Designing an antibody against the E. coli chitobiose EIIA protein

The target was the EIIA component of the N,N'-diacetylchitobiose-specific phosphotransferase system of Escherichia coli. The site lay on its helices, where a cluster of glutamates bordered hydrophobic and neutral polar side chains.

Target sequence: MMDLDNIPDTQTEAEELEEVVMGLIINSGQARSLAYAALKQAKQGDFAAAKAMMDQSRMALNEAHLVQTKLIEGDAGEGKMKVSLVLVHAQDHLMTSMLARELITELIELHEKLKA

The binder was an antibody Fv, with a heavy chain (HC) and a light chain (LC).

Starting design: VH: EVQLVQSGAEVKKPGESLKISCKGSGYRFTAYYIGWVRQMPGKGLEWMGIINVKFSVPRYSPSFQGQVTISADKSITTAYLQWSSLKASDTAMYYCARVKLSQAKGADYWGQGTLVTVSS VL: DIVMTQTPLSSPVTLGQPASISCRSSQSVLLDGFGDRLSWLQQRPGQPPRLLIYKGSDRASGVPDRFSGSGAGTDFTLKISRVEAEDVGVYYCMQSIFQPFTFGGGTKVEIK

Modelled complex:
């Protein structure tokens, strides 16, 4: 039975949040790493490999973003979720990785045009 | 005691659908991920994908993307692996395992496995 | 995907003698500040895998001290100081730093 009053104790809830935070950090890092690897391939002229790596980068980032969205939806804008420095740090990783990927997409396109 | 109990062996024909289960007990189900691993006869281990059971957010290995669906029902502490159309090449042992990223243990507890045989 | 390369593929060992298994990853499995995401699994014949070692060197609960892990970053080793009959099986390394998680090809340990 889904019961909104079935809230685990503070320690258990903290363990669940810890997993979310760790997942955000790891997936964001993977997305960033793949995007930079894709740029390296594009600089060497291998745009097929660059595109494949950027697709994998997008999949890692989409997972992180979907989890973040569900976390926000669970709070429902009521401000009941405790904000911690580690959660803020994970959000920074997600946002900076999203920006890095967007910029690298443009850089890959530029390198492709320069080769044409 | 931490346990992952999988559904029983299945014998199927190509083209049939199948959904196998993995029920967790003895721990807080929503504090862990559940991963699925394939082992083809006489072969090694292959990671198929993982699910964040709290939010029902799956992530698939590229070679399994679009081939299977990973889902969970946290109200009964159960994760699922399903096929819409089985192939003979899906004949394998399938394991579920739990994962806690913060503990760095990888897959620390494993189910007993579900043997899936697909033959005409 | 991170490629995990195990050697040897087969390790026939005289009972009571040591065994050593190597695992190399194509990328570092170190999560800075959080340790190496490298595990060793044992799969005895007809059984599911069992966690032996995590973080490259930490023994899981109930694992005998004849099993030890070492290494860092990309190069890891599992050692069995004195192989016993119950140690027969296939050993896998596993990385859990980036998805998809990946396994080594396995090393079969057997008594010769």

Numbering is sequential along each chain, and residues without an HC or LC label belong to the target. All structures and binding changes described here were predicted by computation, not observed in experiments.

The first step mutated HC arginine 59 to isoleucine and LC isoleucine 97 to tryptophan. The arginine had formed a salt bridge with Glu63 and hydrogen bonds with Asn27 and Gln30, while LC Ile97 had grazed Ile26. The result was a predicted loss, and the pair was dropped. LC Trp97 packed against Ile26, but HC Ile59 hardly reached the target, so removing the polar network was the likely cost.

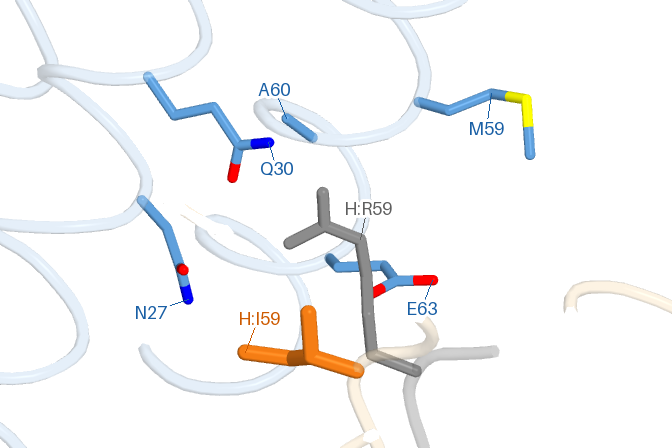
HC arginine 59 to isoleucine near Asn27, Gln30 and Glu63, with the old side chain gray, the new one orange and target residues blue. Throughout, dashed lines are the polar contacts of just the one model drawn; some don't hold up in repeat predictions, and the text doesn't count them.

The second step changed HC tyrosine 33 to lysine, HC lysine 100 to tyrosine and HC serine 102 to arginine. All three had bordered Glu19, the serine hydrogen-bonding to it. Predicted binding was about unchanged, so the starting design stayed. HC Arg102 formed salt bridges with Glu18 and Glu19, perhaps offset by the other two residues, which made little contact.

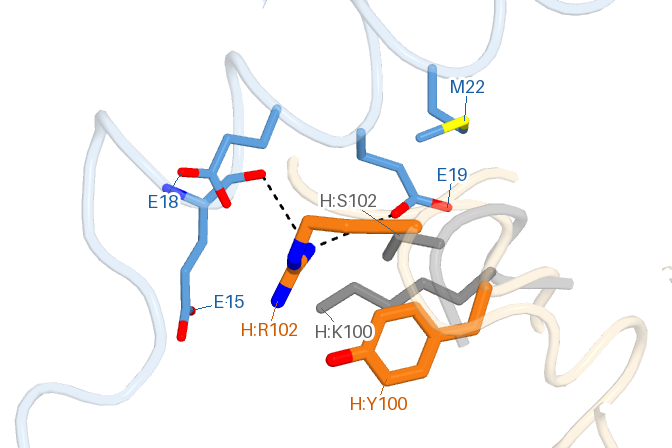
HC serine 102 to arginine and HC lysine 100 to tyrosine, beside Glu15, Glu18 and Glu19.

Next came HC lysine 54 to tyrosine and HC serine 102 to valine, replacing a salt bridge partner of Glu16 and a hydrogen bond donor to Glu19. A predicted loss ruled them out. Both newcomers still lay against those glutamates, suggesting that packing was a poor substitute for polar bonds to carboxylates.

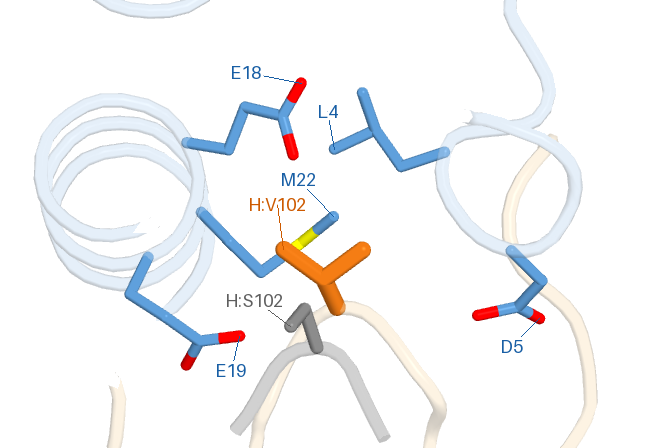
HC serine 102 to valine, with Leu4, Glu18 and Glu19.

The fourth step mutated HC lysine 100 to serine and LC glutamine 99 to tyrosine. The lysine had rested against Glu19, and the glutamine had hydrogen-bonded to Glu63 and, through its backbone, Gln30. The prediction barely moved, and neither was kept. HC Ser100 hydrogen-bonded to Glu19 and LC Tyr99 covered Ile26 and Asn27, possibly just balancing the contacts given up.

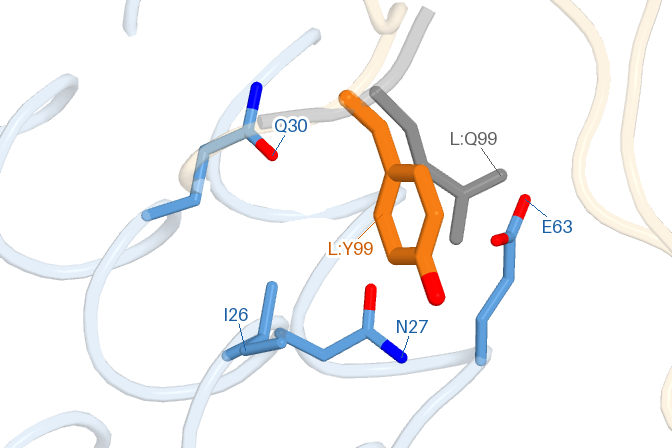
LC glutamine 99 to tyrosine, among Ile26, Asn27, Gln30 and Glu63.

The fifth step paired LC phenylalanine 34 to tyrosine, at a contact with Met22, with LC glutamine 99 to histidine, at the bond to Glu63. This brought a predicted gain and became the best design so far. LC Tyr34 reached Ile25 as well as Met22, LC His99 kept the backbone bond to Gln30, and HC Lys100 acquired a salt bridge with Glu19. Broader hydrophobic packing may have helped, but neither mutation was tested alone.

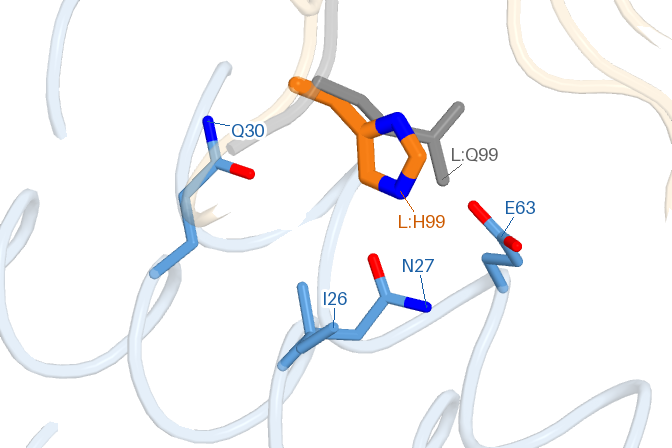
LC glutamine 99 to histidine, near Asn27, Gln30 and Glu63.

The sixth step changed HC lysine 100 to arginine, opposite Glu19, and returned LC tyrosine 34 to phenylalanine, over Met22 and Ile25. Predicted binding held level, and the pair was set aside. The arginine bridged both Glu18 and Glu19, and the phenylalanine kept both packing partners. Apparently neither the extra salt bridge nor the hydroxyl mattered much, unless their effects cancelled.

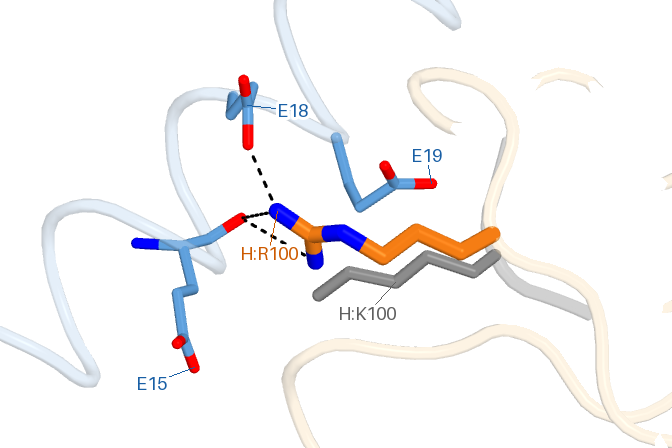
HC lysine 100 to arginine, facing Glu15, Glu18 and Glu19.

The seventh step, LC phenylalanine 98 to tyrosine, altered a ring lying against Gln30 and Ser33. There was no clear predicted change, and phenylalanine stayed. The tyrosine also touched Gly29, but its hydroxyl found no hydrogen bond partner on the target, which probably left it little to add.

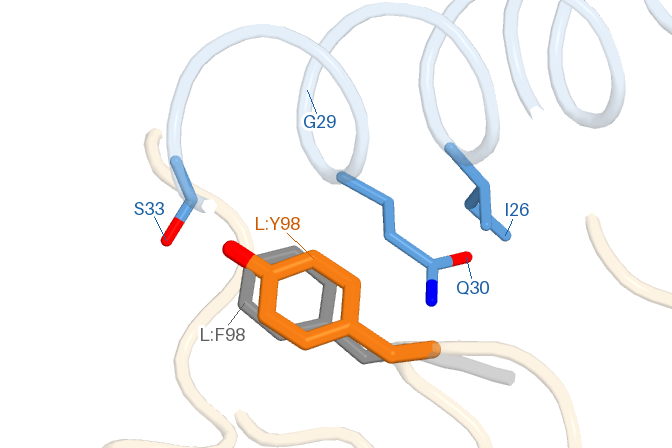
LC phenylalanine 98 to tyrosine, with Gly29, Gln30 and Ser33.

The eighth step mutated only HC lysine 100 to histidine, at the salt bridge with Glu19. A slight predicted gain made this the best design so far. The histidine packed against Glu19 and hydrogen-bonded to it, but the binder also shifted on the target, so the benefit may not have been local.

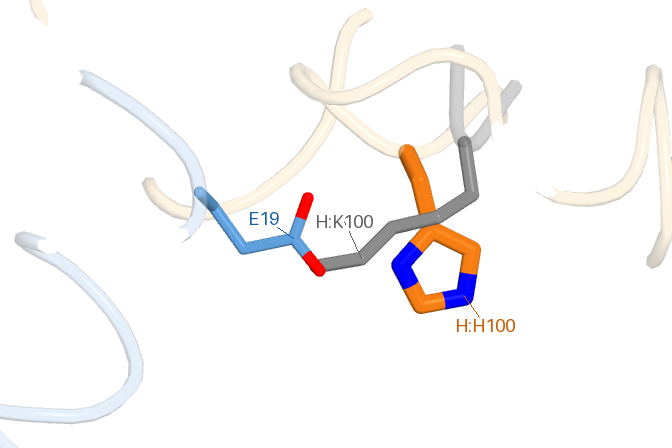
HC lysine 100 to histidine beside Glu19, with the old binder laid onto the new pose.

The ninth step combined HC valine 57 to leucine, HC glutamine 103 to histidine and LC glutamine 27 to isoleucine. The valine had touched Glu63 and Leu66, HC Gln103 had met Ile26 and hydrogen-bonded to Gln30, and LC Gln27 had skimmed Ala37 and Met53. The set gave a predicted loss and was discarded. HC Leu57 retained only Leu66 and HC His103 only Ile26, and either reduction could have contributed.

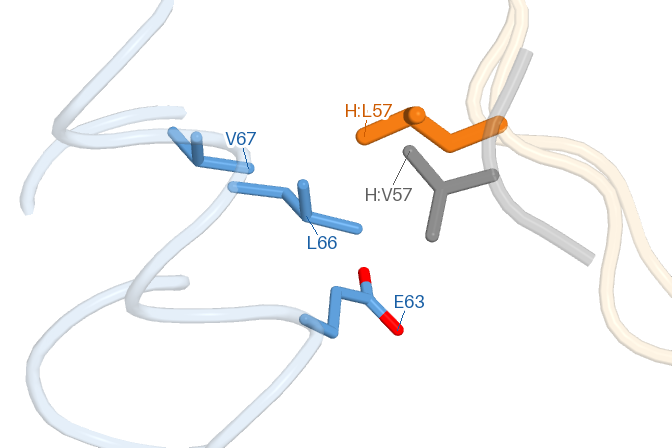
HC valine 57 to leucine, near Glu63, Leu66 and Val67.

The tenth step changed HC arginine 28 to asparagine, HC alanine 31 to arginine and HC lysine 54 to histidine. Both original basic residues had formed salt bridges with Glu16, and the alanine had sat against Glu16 and Glu19. A predicted loss followed, so none was retained. HC Asn28 hydrogen-bonded to Glu16 and HC Arg31 paired with Glu18, but the binder moved, and both Glu16 bridges and the one from HC Arg59 to Glu63 disappeared. That was probably an unfavorable trade.

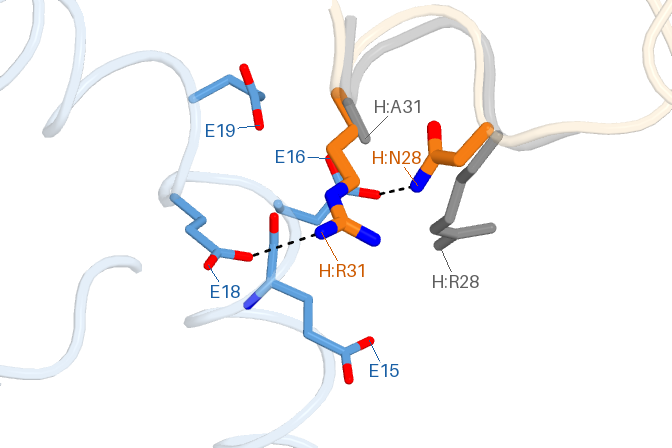
HC alanine 31 to arginine and HC arginine 28 to asparagine near Glu15, Glu16 and Glu18, with the old binder laid onto the new pose.

The eleventh step, HC histidine 100 to isoleucine, replaced a hydrogen bond partner of Glu19. Predicted binding was much the same, and histidine remained. The binder shifted and the isoleucine scarcely met Glu19, suggesting that a polar bond from this position was dispensable.

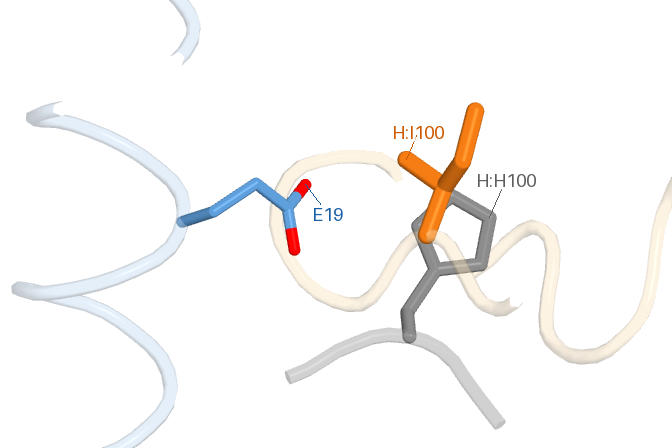
HC histidine 100 to isoleucine, beside Glu19.

The twelfth step mutated HC asparagine 52 to leucine, HC histidine 100 to isoleucine and LC isoleucine 97 to valine. The asparagine had only brushed Glu63 and Val67, the histidine had bonded to Glu19, and LC Ile97 had grazed Gln30. With a slight predicted gain, all three were carried forward. In a shifted pose, HC Leu52 settled against Val20 and Val67, while the other two made little contact. Since HC Ile100 alone had been neutral, this hydrophobic packing was a plausible cause, though the leucine was never isolated.

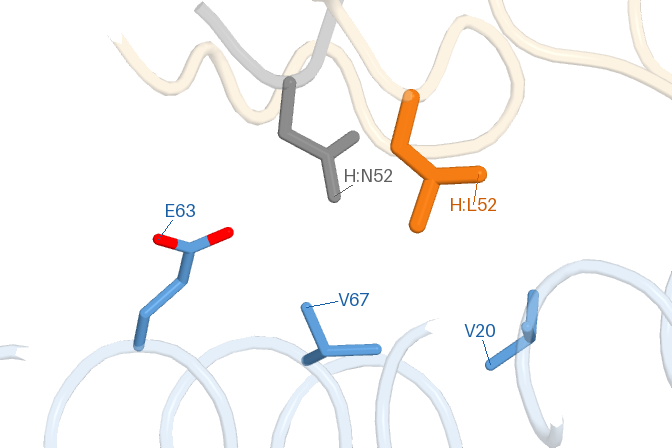
HC asparagine 52 to leucine, with Val20, Glu63 and Val67.

The thirteenth step changed HC isoleucine 100 to arginine, LC phenylalanine 98 to glutamine and LC histidine 99 to valine. The isoleucine had lain loosely by Glu19, the phenylalanine against Gln30 and Leu34, and the histidine backbone had bonded to Gln30. The outcome was a predicted loss, and the set was rejected. The arginine bridged Glu18 and Glu19, the glutamine hydrogen-bonded to Ser33, and the backbone bond survived. However, packing against Leu34 vanished, as did that of HC Leu52 against Val20, perhaps outweighing the new polar bonds.

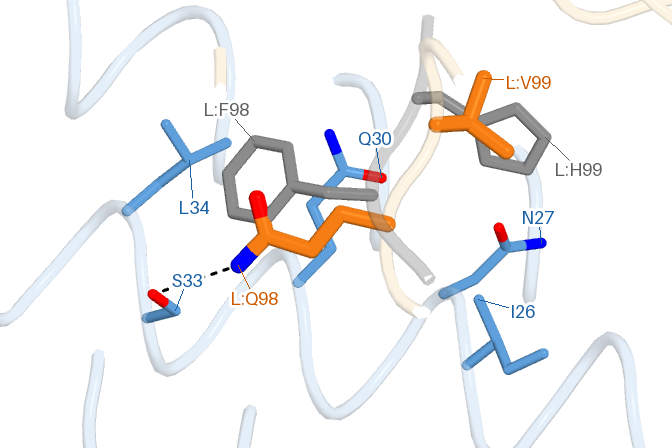
LC phenylalanine 98 to glutamine and LC histidine 99 to valine, near Gln30, Ser33 and Leu34.

The fourteenth step combined HC tyrosine 32 to histidine, LC tyrosine 34 to phenylalanine and LC histidine 99 to glutamine. These had touched Glu19, the Met22 and Ile25 patch, and Gln30, respectively. A slight predicted loss kept them out. Those contacts persisted, and new ones formed with His89 and Asn27, so the contacts did not explain the result.

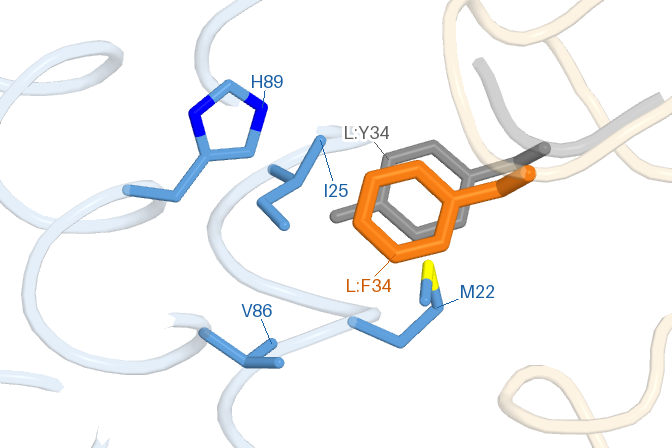
LC tyrosine 34 to phenylalanine, among Met22, Ile25 and His89.

The overall best design came from the twelfth step and represented a large predicted gain over the start. It carried HC Leu52, HC Ile100, LC Tyr34, LC Val97 and LC His99.

Final design: VH: EVQLVQSGAEVKKPGESLKISCKGSGYRFTAYYIGWVRQMPGKGLEWMGIILVKFSVPRYSPSFQGQVTISADKSITTAYLQWSSLKASDTAMYYCARVILSQAKGADYWGQGTLVTVSS VL: DIVMTQTPLSSPVTLGQPASISCRSSQSVLLDGYGDRLSWLQQRPGQPPRLLIYKGSDRASGVPDRFSGSGAGTDFTLKISRVEAEDVGVYYCMQSVFHPFTFGGGTKVEIK

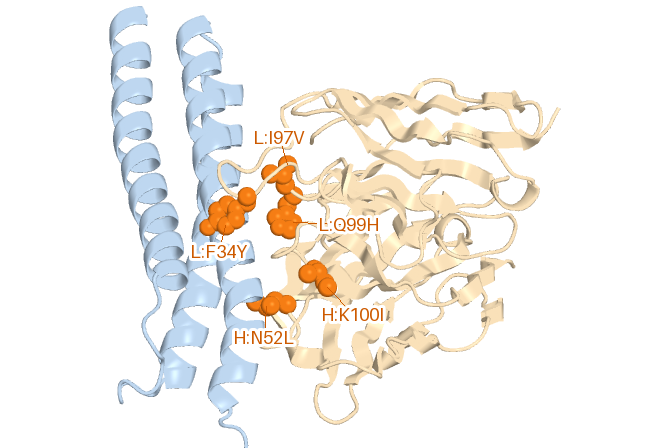
The final complex, with the target pale blue, the binder pale orange and the mutated side chains as orange spheres.

The predictions favored basic side chains at HC 28 and HC 54 for Glu16, arginine at HC 59 for Glu63 and Asn27, and a hydrogen bond donor at HC 102 for Glu19. They also favored hydrophobic cover: HC Leu52 and HC Phe55 over Val20 and Val67, HC Val57 on Leu66, HC Leu101 on Met22 and Ile26, and aromatic rings at LC 34 and LC 98, with histidine alongside at LC 99. HC 100 tolerated varied chemistry, and extra salt bridges to Glu18 brought no evident benefit. The changes to avoid, judging from combined mutations, were trading established salt bridges for packing and removing the ring at LC 98.